The target is Transcriptional repressor C-terminal, from Klenkia marina.

Target sequence: MEDVLLAVLRTEPGPRPLPPVTSLREFLVATLSRTARGTAEPGVRRAATELLAAAAGDERIDEAFGDALADVRAEGHRWIAQARERGELRDDVDADTLLDLVAGAAYYPLLWRGRALAEDRVAAVVDLLLDGAARR

Starting nanobody, numbered sequentially along the chain: QVQLVESGGGLVQPGGSLRLSCAASGFTLDKYFINWYRQVPGQGLEWVTSIFDPELTRYADSVKGRFTVSRDNPKSTVSLQMNSLKPEDTGVYYCMAFQLANFFEFHWGQGTQVTVSS

The two are predicted to dock like this:
Amino acid sequence: MEDVLLAVLRTEPGPRPLPPVTSLREFLVATLSRTARGTAEPGVRRAATELLAAAAGDERIDEAFGDALADVRAEGHRWIAQARERGELRDDVDADTLLDLVAGAAYYPLLWRGRALAEDRVAAVVDLLLDGAARR
Amino acid sequence: QVQLVESGGGLVQPGGSLRLSCAASGFTLDKYFINWYRQVPGQGLEWVTSIFDPELTRYADSVKGRFTVSRDNPKSTVSLQMNSLKPEDTGVYYCMAFQLANFFEFHWGQGTQVTVSS
């Protein structure tokens, strides 16, 4: 378990481990909750905008960022594949689109509106997306 | 355990120099973008500098030409060389390791005090 999903919060000494997850829903709620908490931290918006600006202007940074993003998304793809195998998702659900929508729930408020996604709204966001993706 | 620890702060006269260090344990810095922030008395948290790789650094206008950030990935450390220090550089300096690709994973250090005073 290479800690791609390691939850590390600024106010806690040492790591705060994610609880074991057994479903796509639990995975998305756990990871988006960690992201929402992180977007509330001072300085995170500036760090994110500096990273995006650097990546846009430098191919080496863009590639490094893309490589790291691919690692994180690979786990999301595995959970989506498992959910599809269990018959939980519509046949037409695009995994990259679903993962983009989940990430966007945190990134858009942070980058464009200067607001953290409230941690207590994470479950509702995930349920909204999964209700739309559920098999009929 | 994942930790960042700053060191090298202290009291220095105007025009002096300090070298801050930020050391990681429990993880490697090579996949992280490293940022320095400072908490200036009576003000909010201020971005100071970022380092993405040894050749790509960014600086706040207030420190350009005076501060130099560098990283040593084999030792999992980042250094901030601060020259020509001014009283307005006084504050608590924090390093922050940031990785967007891990769902906004970040690690803050505990801070090190820099005081520039006669």

All structures and binding effects here are computational predictions, with no experimental measurements behind them.

## Leucines at 58 and 103

What does R58→L/F103→L do to the starting nanobody? The mutant is predicted to bind far worse. R58 in CDR2 touched the target's A54, and F103 in CDR3 lay against the target's T31 and V72. With both replaced, no reliable binding arrangement emerges, so neither mutation can be singled out.

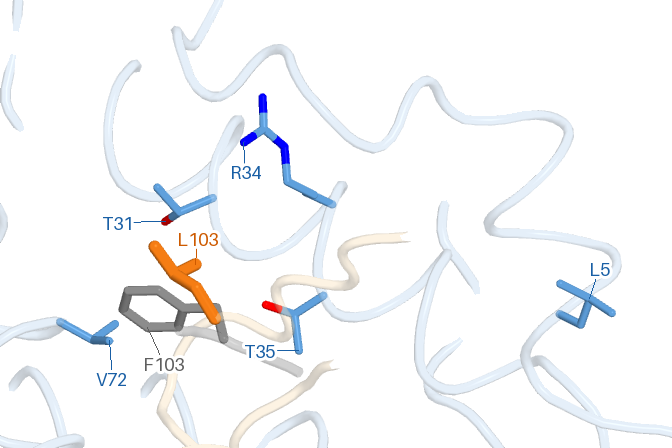
F103→L near the target's T31, R34 and V72, with the old side chain gray, the new one orange and target residues blue. Each close-up shows one of several predicted models, with close polar atoms joined by dashes; some don't hold up in repeat predictions, and the text doesn't count them.

## Neighbors in CDR3

How does F103→P/F104→L fare? The modelled interface improves, and this mutant becomes the incumbent. P103 keeps the target's T31 and trades V72 for R34. L104 gives up the target's Y107 and L110, but settles along helical T35, G38 and T39, with a backbone hydrogen bond to T35. Smaller side chains and a stiffer loop may seat CDR3 better, though the mutations share the credit.

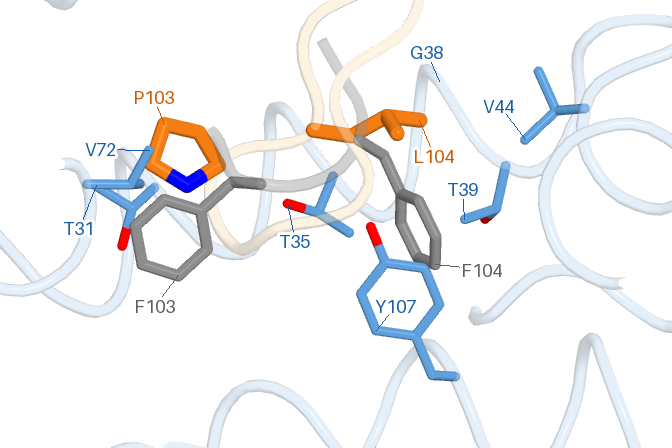
F103→P/F104→L with the target's T31, T35, G38 and T39.

## Isoleucine at 99

What about Q99→I in CDR3? The calculation favors it, and it is carried forward. Glutamine only grazed the target's A68 and V72, and isoleucine merely brushes V72, so direct contacts explain little. A nonpolar residue may suit this helical patch, and the binder's F33 also picks up the target's A64 and F65.

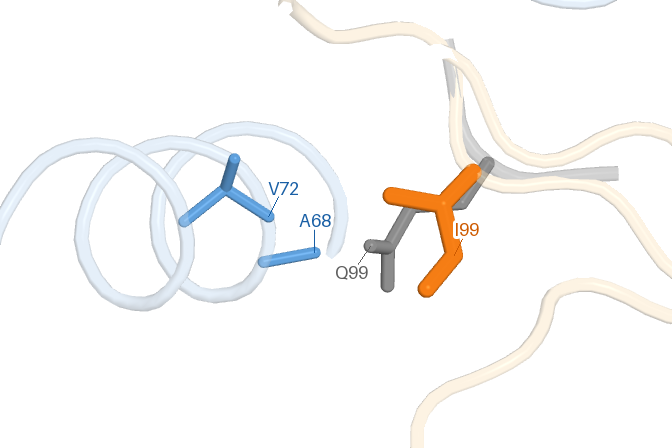
Q99→I beside the target's A68 and V72.

## Threonine at 100

Can CDR3 accommodate L100→T? This mutant is predicted to bind far worse than the incumbent. Leucine reached the target's A48, L51, L52, F65 and Y107, a largely hydrophobic cluster. Threonine loses L51 and L52, probably because it is too short to fill the space, and it brings a hydroxyl into oily surroundings.

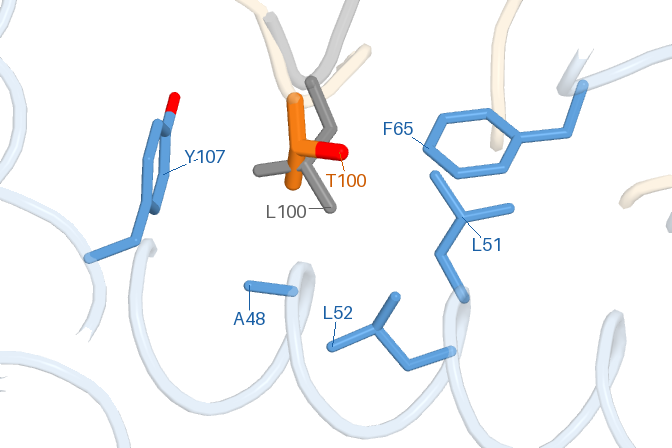
L100→T among the target's A48, L51, L52, F65 and Y107.

## Positions 103 and 107

What follows from P103→N/H107→I, both in CDR3? The modelled interface deteriorates sharply. N103 retains the target's T31 but loses R34, while I107 adds the target's G14 to the existing P15 contact. The nanobody shifts, and its L100 parts from the target's L51. Losing proline's rigidity could contribute, but either mutation might be responsible.

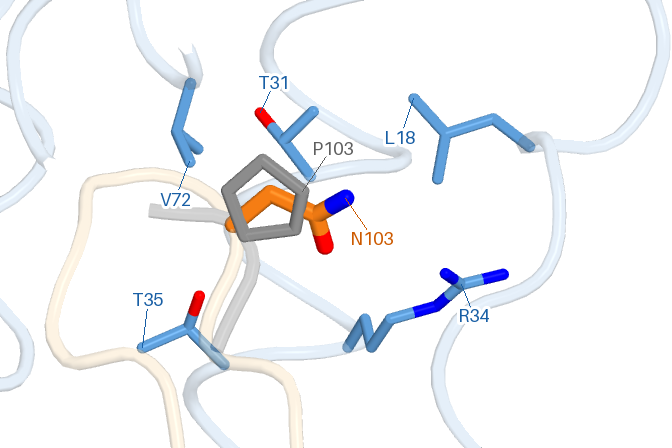
P103→N near the target's T31, R34 and T35.

## Positions 102 and 104

How does the loop respond to N102→R/L104→A? The pair is strongly disfavored by the calculation, which finds no dependable way to dock it. Both original binder residues hydrogen-bonded to the target's T35, N102 also touching T31 and A103, and L104 covering G38 and T39. Arginine may crowd its site, and alanine may leave a gap.

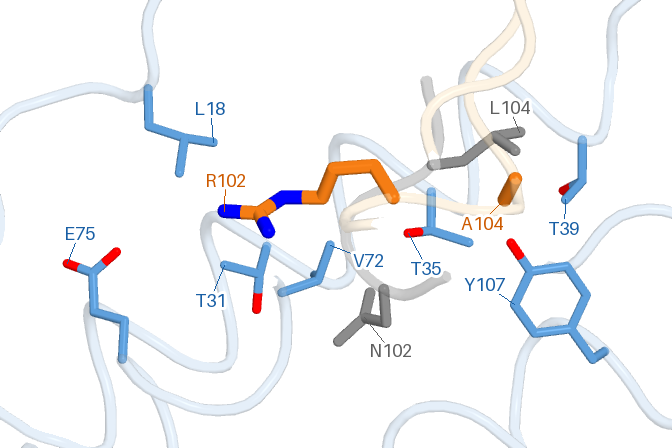
N102→R/L104→A laid onto the earlier design's pose, near the target's T31, T35 and T39.

## Glycine at 58

What happens in CDR2 with R58→G? Predicted binding is worse. Arginine lay against the target's A54 and I61, whereas glycine makes no lasting contact. Arginine's long hydrocarbon stem probably supplies useful packing, and glycine may also loosen the backbone.

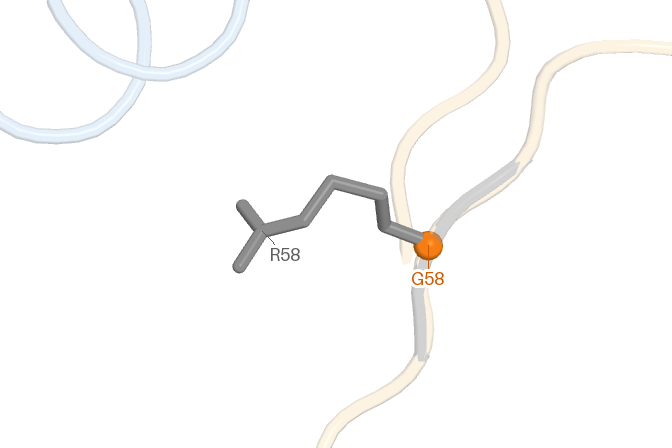
R58→G, with the old binder laid onto the new pose and no target residue close enough to draw.

## Aromatics at 99 and 106

What does I99→F/F106→Y bring to CDR3? The mutant is predicted to bind better and takes over as incumbent. Where isoleucine hardly reached the target's V72, F99 spreads across F65, A68, L69 and V72, a nonpolar surface suited to a broad ring. Y106 keeps the target's E41 and exchanges V44 for G14, P15 and G38. Both positions gain contacts, so the benefit cannot be assigned to just one.

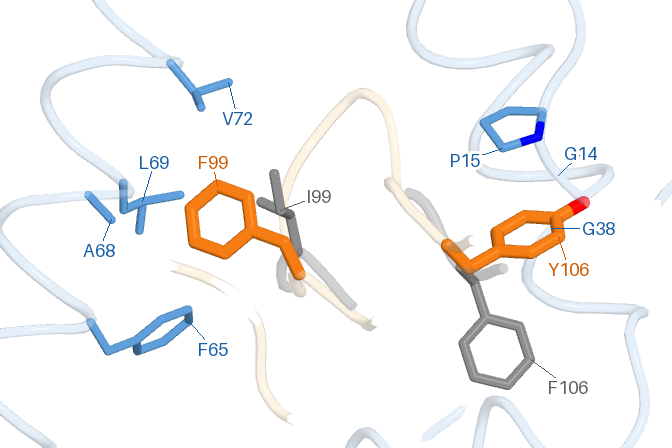
I99→F/F106→Y with the target's G14, P15, G38, F65, A68, L69 and V72.

## Positions 98 and 103

Where does F98→I/P103→S lead? The calculation strongly disfavors it and yields no trustworthy complex. The binder's F98 covered the target's helical V44, A47, A48 and L51, while P103 rested on T31 and R34. Removing a flat ring and a backbone restraint together may unseat CDR3.

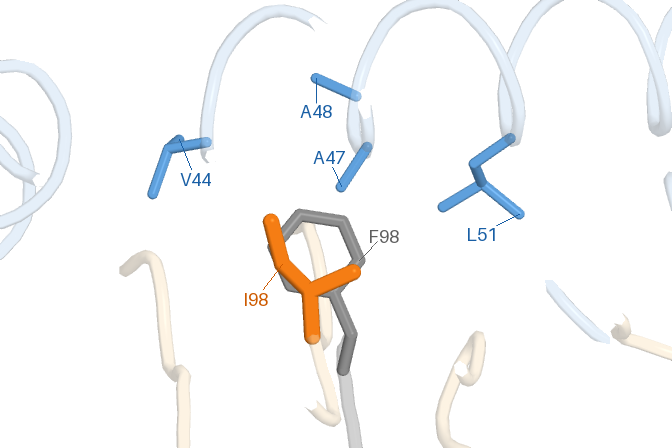
F98→I by the target's V44, A47, A48 and L51.

## Histidine at 106

How does another ring compare, in Y106→H? The modelled interface deteriorates badly. Histidine keeps the target's G38 and E41 and touches V44, but lets go of loop residues G14 and P15. Its smaller, more polar ring probably covers this surface less well.

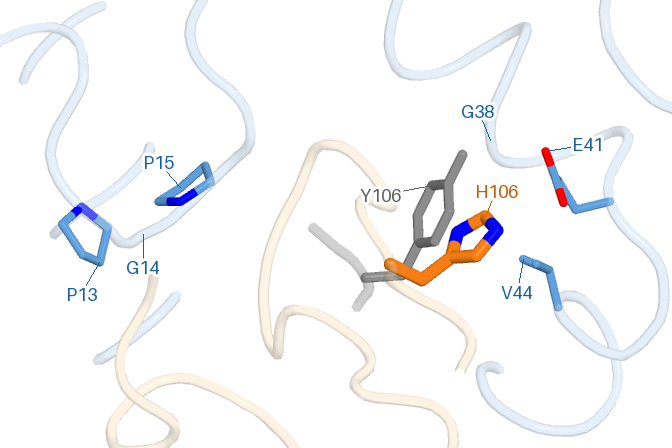
Y106→H near the target's G14, P15, G38, E41 and V44.

## Positions 56 and 106

What is the effect of L56→R/Y106→L? The mutant is predicted to bind worse. In CDR2, leucine touched the target's D58 and I61. Arginine forms a salt bridge with D58, but also brings its positive charge close to the target's R60. L106 loses the target's G14, P15 and G38, the nanobody shifts, and its E55 no longer pairs with R60. Repulsion and lost ring packing may both outweigh the new bridge.

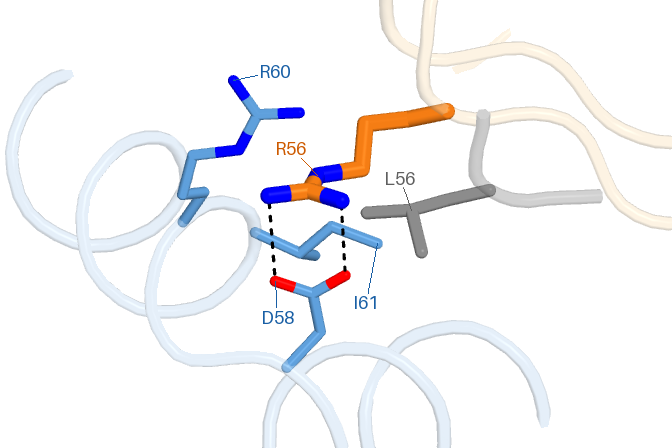
L56→R beside the target's D58, R60 and I61.

## Glutamine at 103

What does P103→Q do on its own? Predicted binding is far worse. Glutamine holds the target's T31 but loses R34, and the binder's neighboring N102 loses both its T31 contact and its hydrogen bond to T35. This suggests that proline shapes the loop and positions its neighbor.

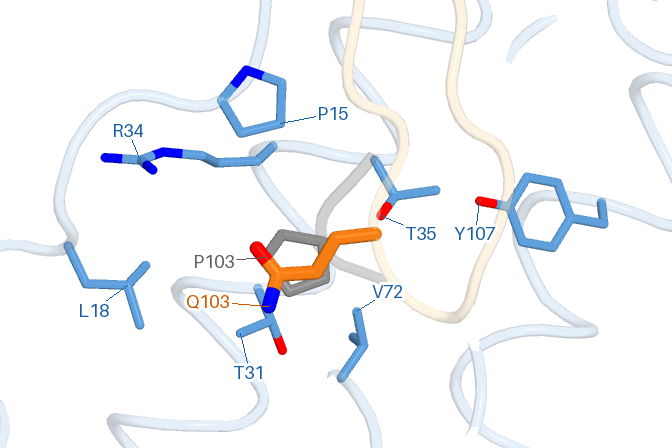
P103→Q near the target's T31, R34 and T35.

## Arginine at 106

How is Y106→R received? It is heavily disfavored by the calculation, with no credible bound arrangement. Tyrosine lay against the target's G14, P15, G38 and E41. Arginine could in principle pair with E41, but a flexible, charged chain appears to be a poor substitute for the ring.

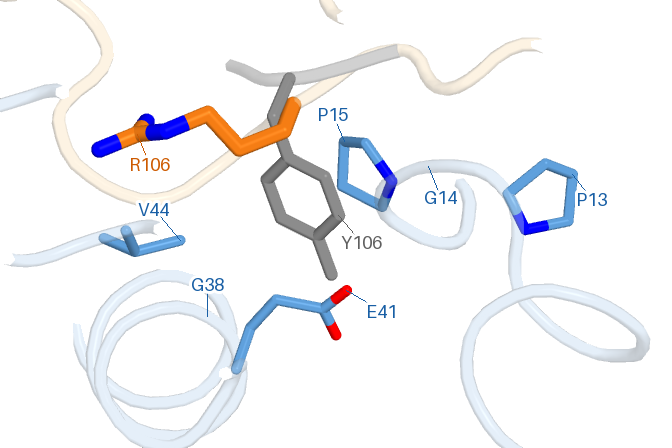
Y106→R laid onto the earlier design's pose, near the target's G14, P15, G38 and E41.

## Positions 56 and 100

What comes of the hydrophobic swaps L56→F/L100→V? The modelled interface deteriorates greatly. F56 keeps the target's I61 and trades D58 for A54. V100 keeps the target's A48, F65 and Y107 but touches L51 instead of L52. These modest changes hardly explain the size of the drop. Valine, like threonine, may be too short here, although F56 could also be responsible.

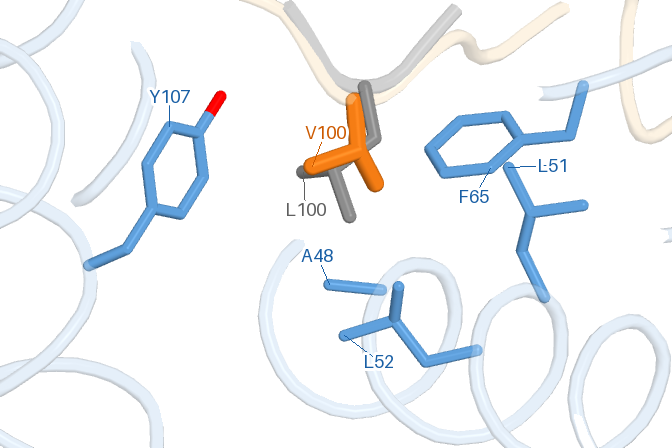
L100→V among the target's A48, L51, L52, F65 and Y107.

## Leucine at 102

What happens with N102→L in CDR3? The calculation favors this mutant, making it the incumbent. Asparagine touched the target's T31 and A103 and hydrogen-bonded to T35. Leucine gives up that bond, keeps T31 and A103, and adds the target's L32 and V102. Filling this nonpolar space between helices seems to be worth more than the polar link.

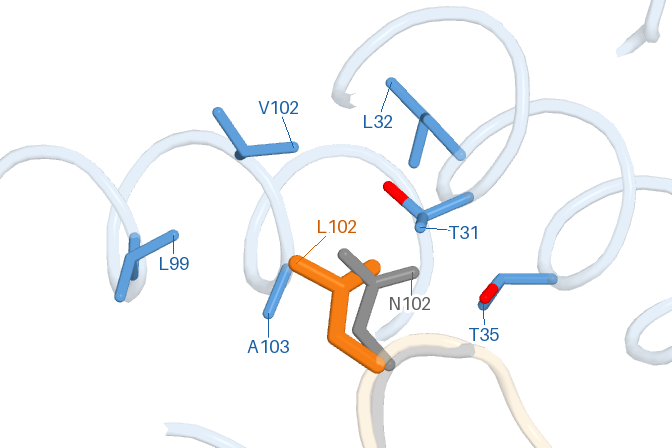
N102→L with the target's T31, L32, T35, V102 and A103.

## Arginine at 31

Does K31→R in CDR1 make a difference? Predicted binding is essentially unchanged, and the incumbent stays. Both side chains are long and positive, and both rest against the target's A68, so arginine seems to offer nothing new.

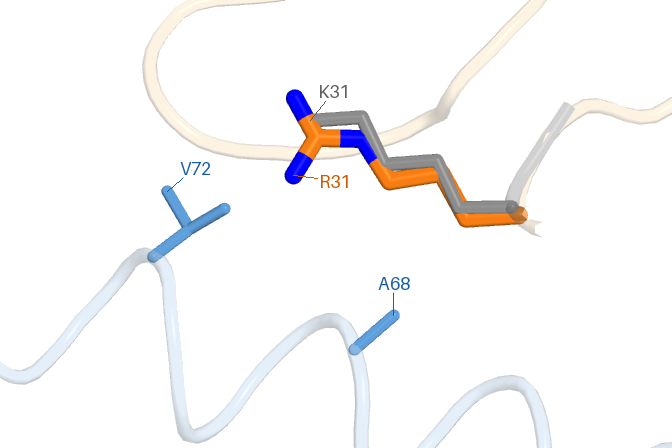
K31→R near the target's A68 and V72.

## Positions 99 and 105

How does CDR3 take F99→N/E105→D? The mutant is predicted to bind worse. F99 covered the target's A68, L69 and V72, while asparagine only skims A68. E105 had just a faint contact with the target's P15, which aspartate loses. The missing ring is the likelier cause, though the mutations are not separated.

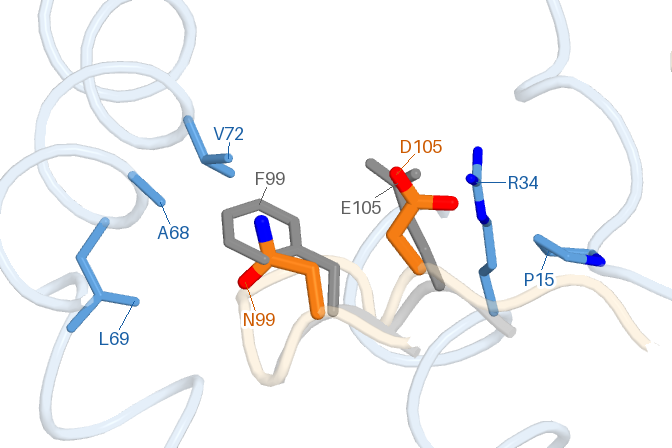
F99→N/E105→D near the target's P15, A68, L69 and V72.

## What this target wants

The best design carries Q99→F/N102→L/F103→P/F104→L/F106→Y, all in CDR3. It is predicted to bind far better than the starting nanobody, with a confidently modelled interface.

Final sequence: QVQLVESGGGLVQPGGSLRLSCAASGFTLDKYFINWYRQVPGQGLEWVTSIFDPELTRYADSVKGRFTVSRDNPKSTVSLQMNSLKPEDTGVYYCMAFFLALPLEYHWGQGTQVTVSS

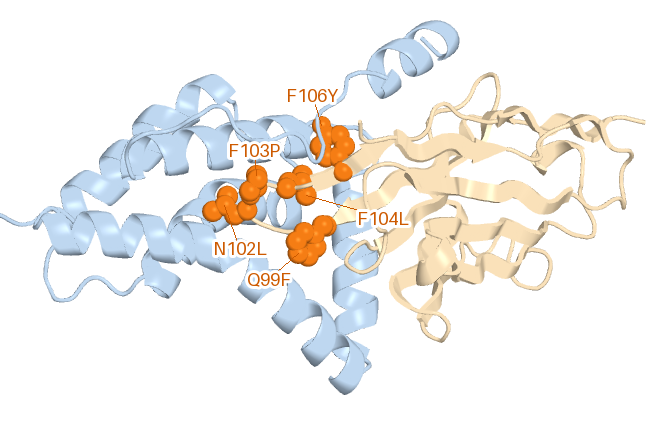
The final complex, with the target pale blue, the binder pale orange and side chains that differ from the start as orange spheres.

The predictions favor a largely hydrophobic CDR3 fitted against the target's helices. The binder's F98 covers the target's V44, A47, A48 and L51, and an aromatic at binder position 99 suits the target's A68, L69 and V72. Leucine is preferred at binder position 100, reaching the target's L51 and L52, and at 102, beside the target's L32 and V102.

Further along the binder, the calculations favor proline at 103, apparently for loop shape, followed by L104 with its backbone bond to the target's T35. A large aromatic, here tyrosine, suits binder position 106 near the target's G38 and E41. Outside CDR3, the binder's R58 is worth keeping and ends up in a salt bridge with the target's E50, while position 31 accepts lysine or arginine.

The changes to avoid, by these predictions, are shortening the binder's L100, putting a polar residue at 99 or 103, replacing Y106 with a smaller or charged side chain, and stripping R58 down to glycine. A positive charge near the target's R60 also calls for caution, though that evidence comes from a double mutant.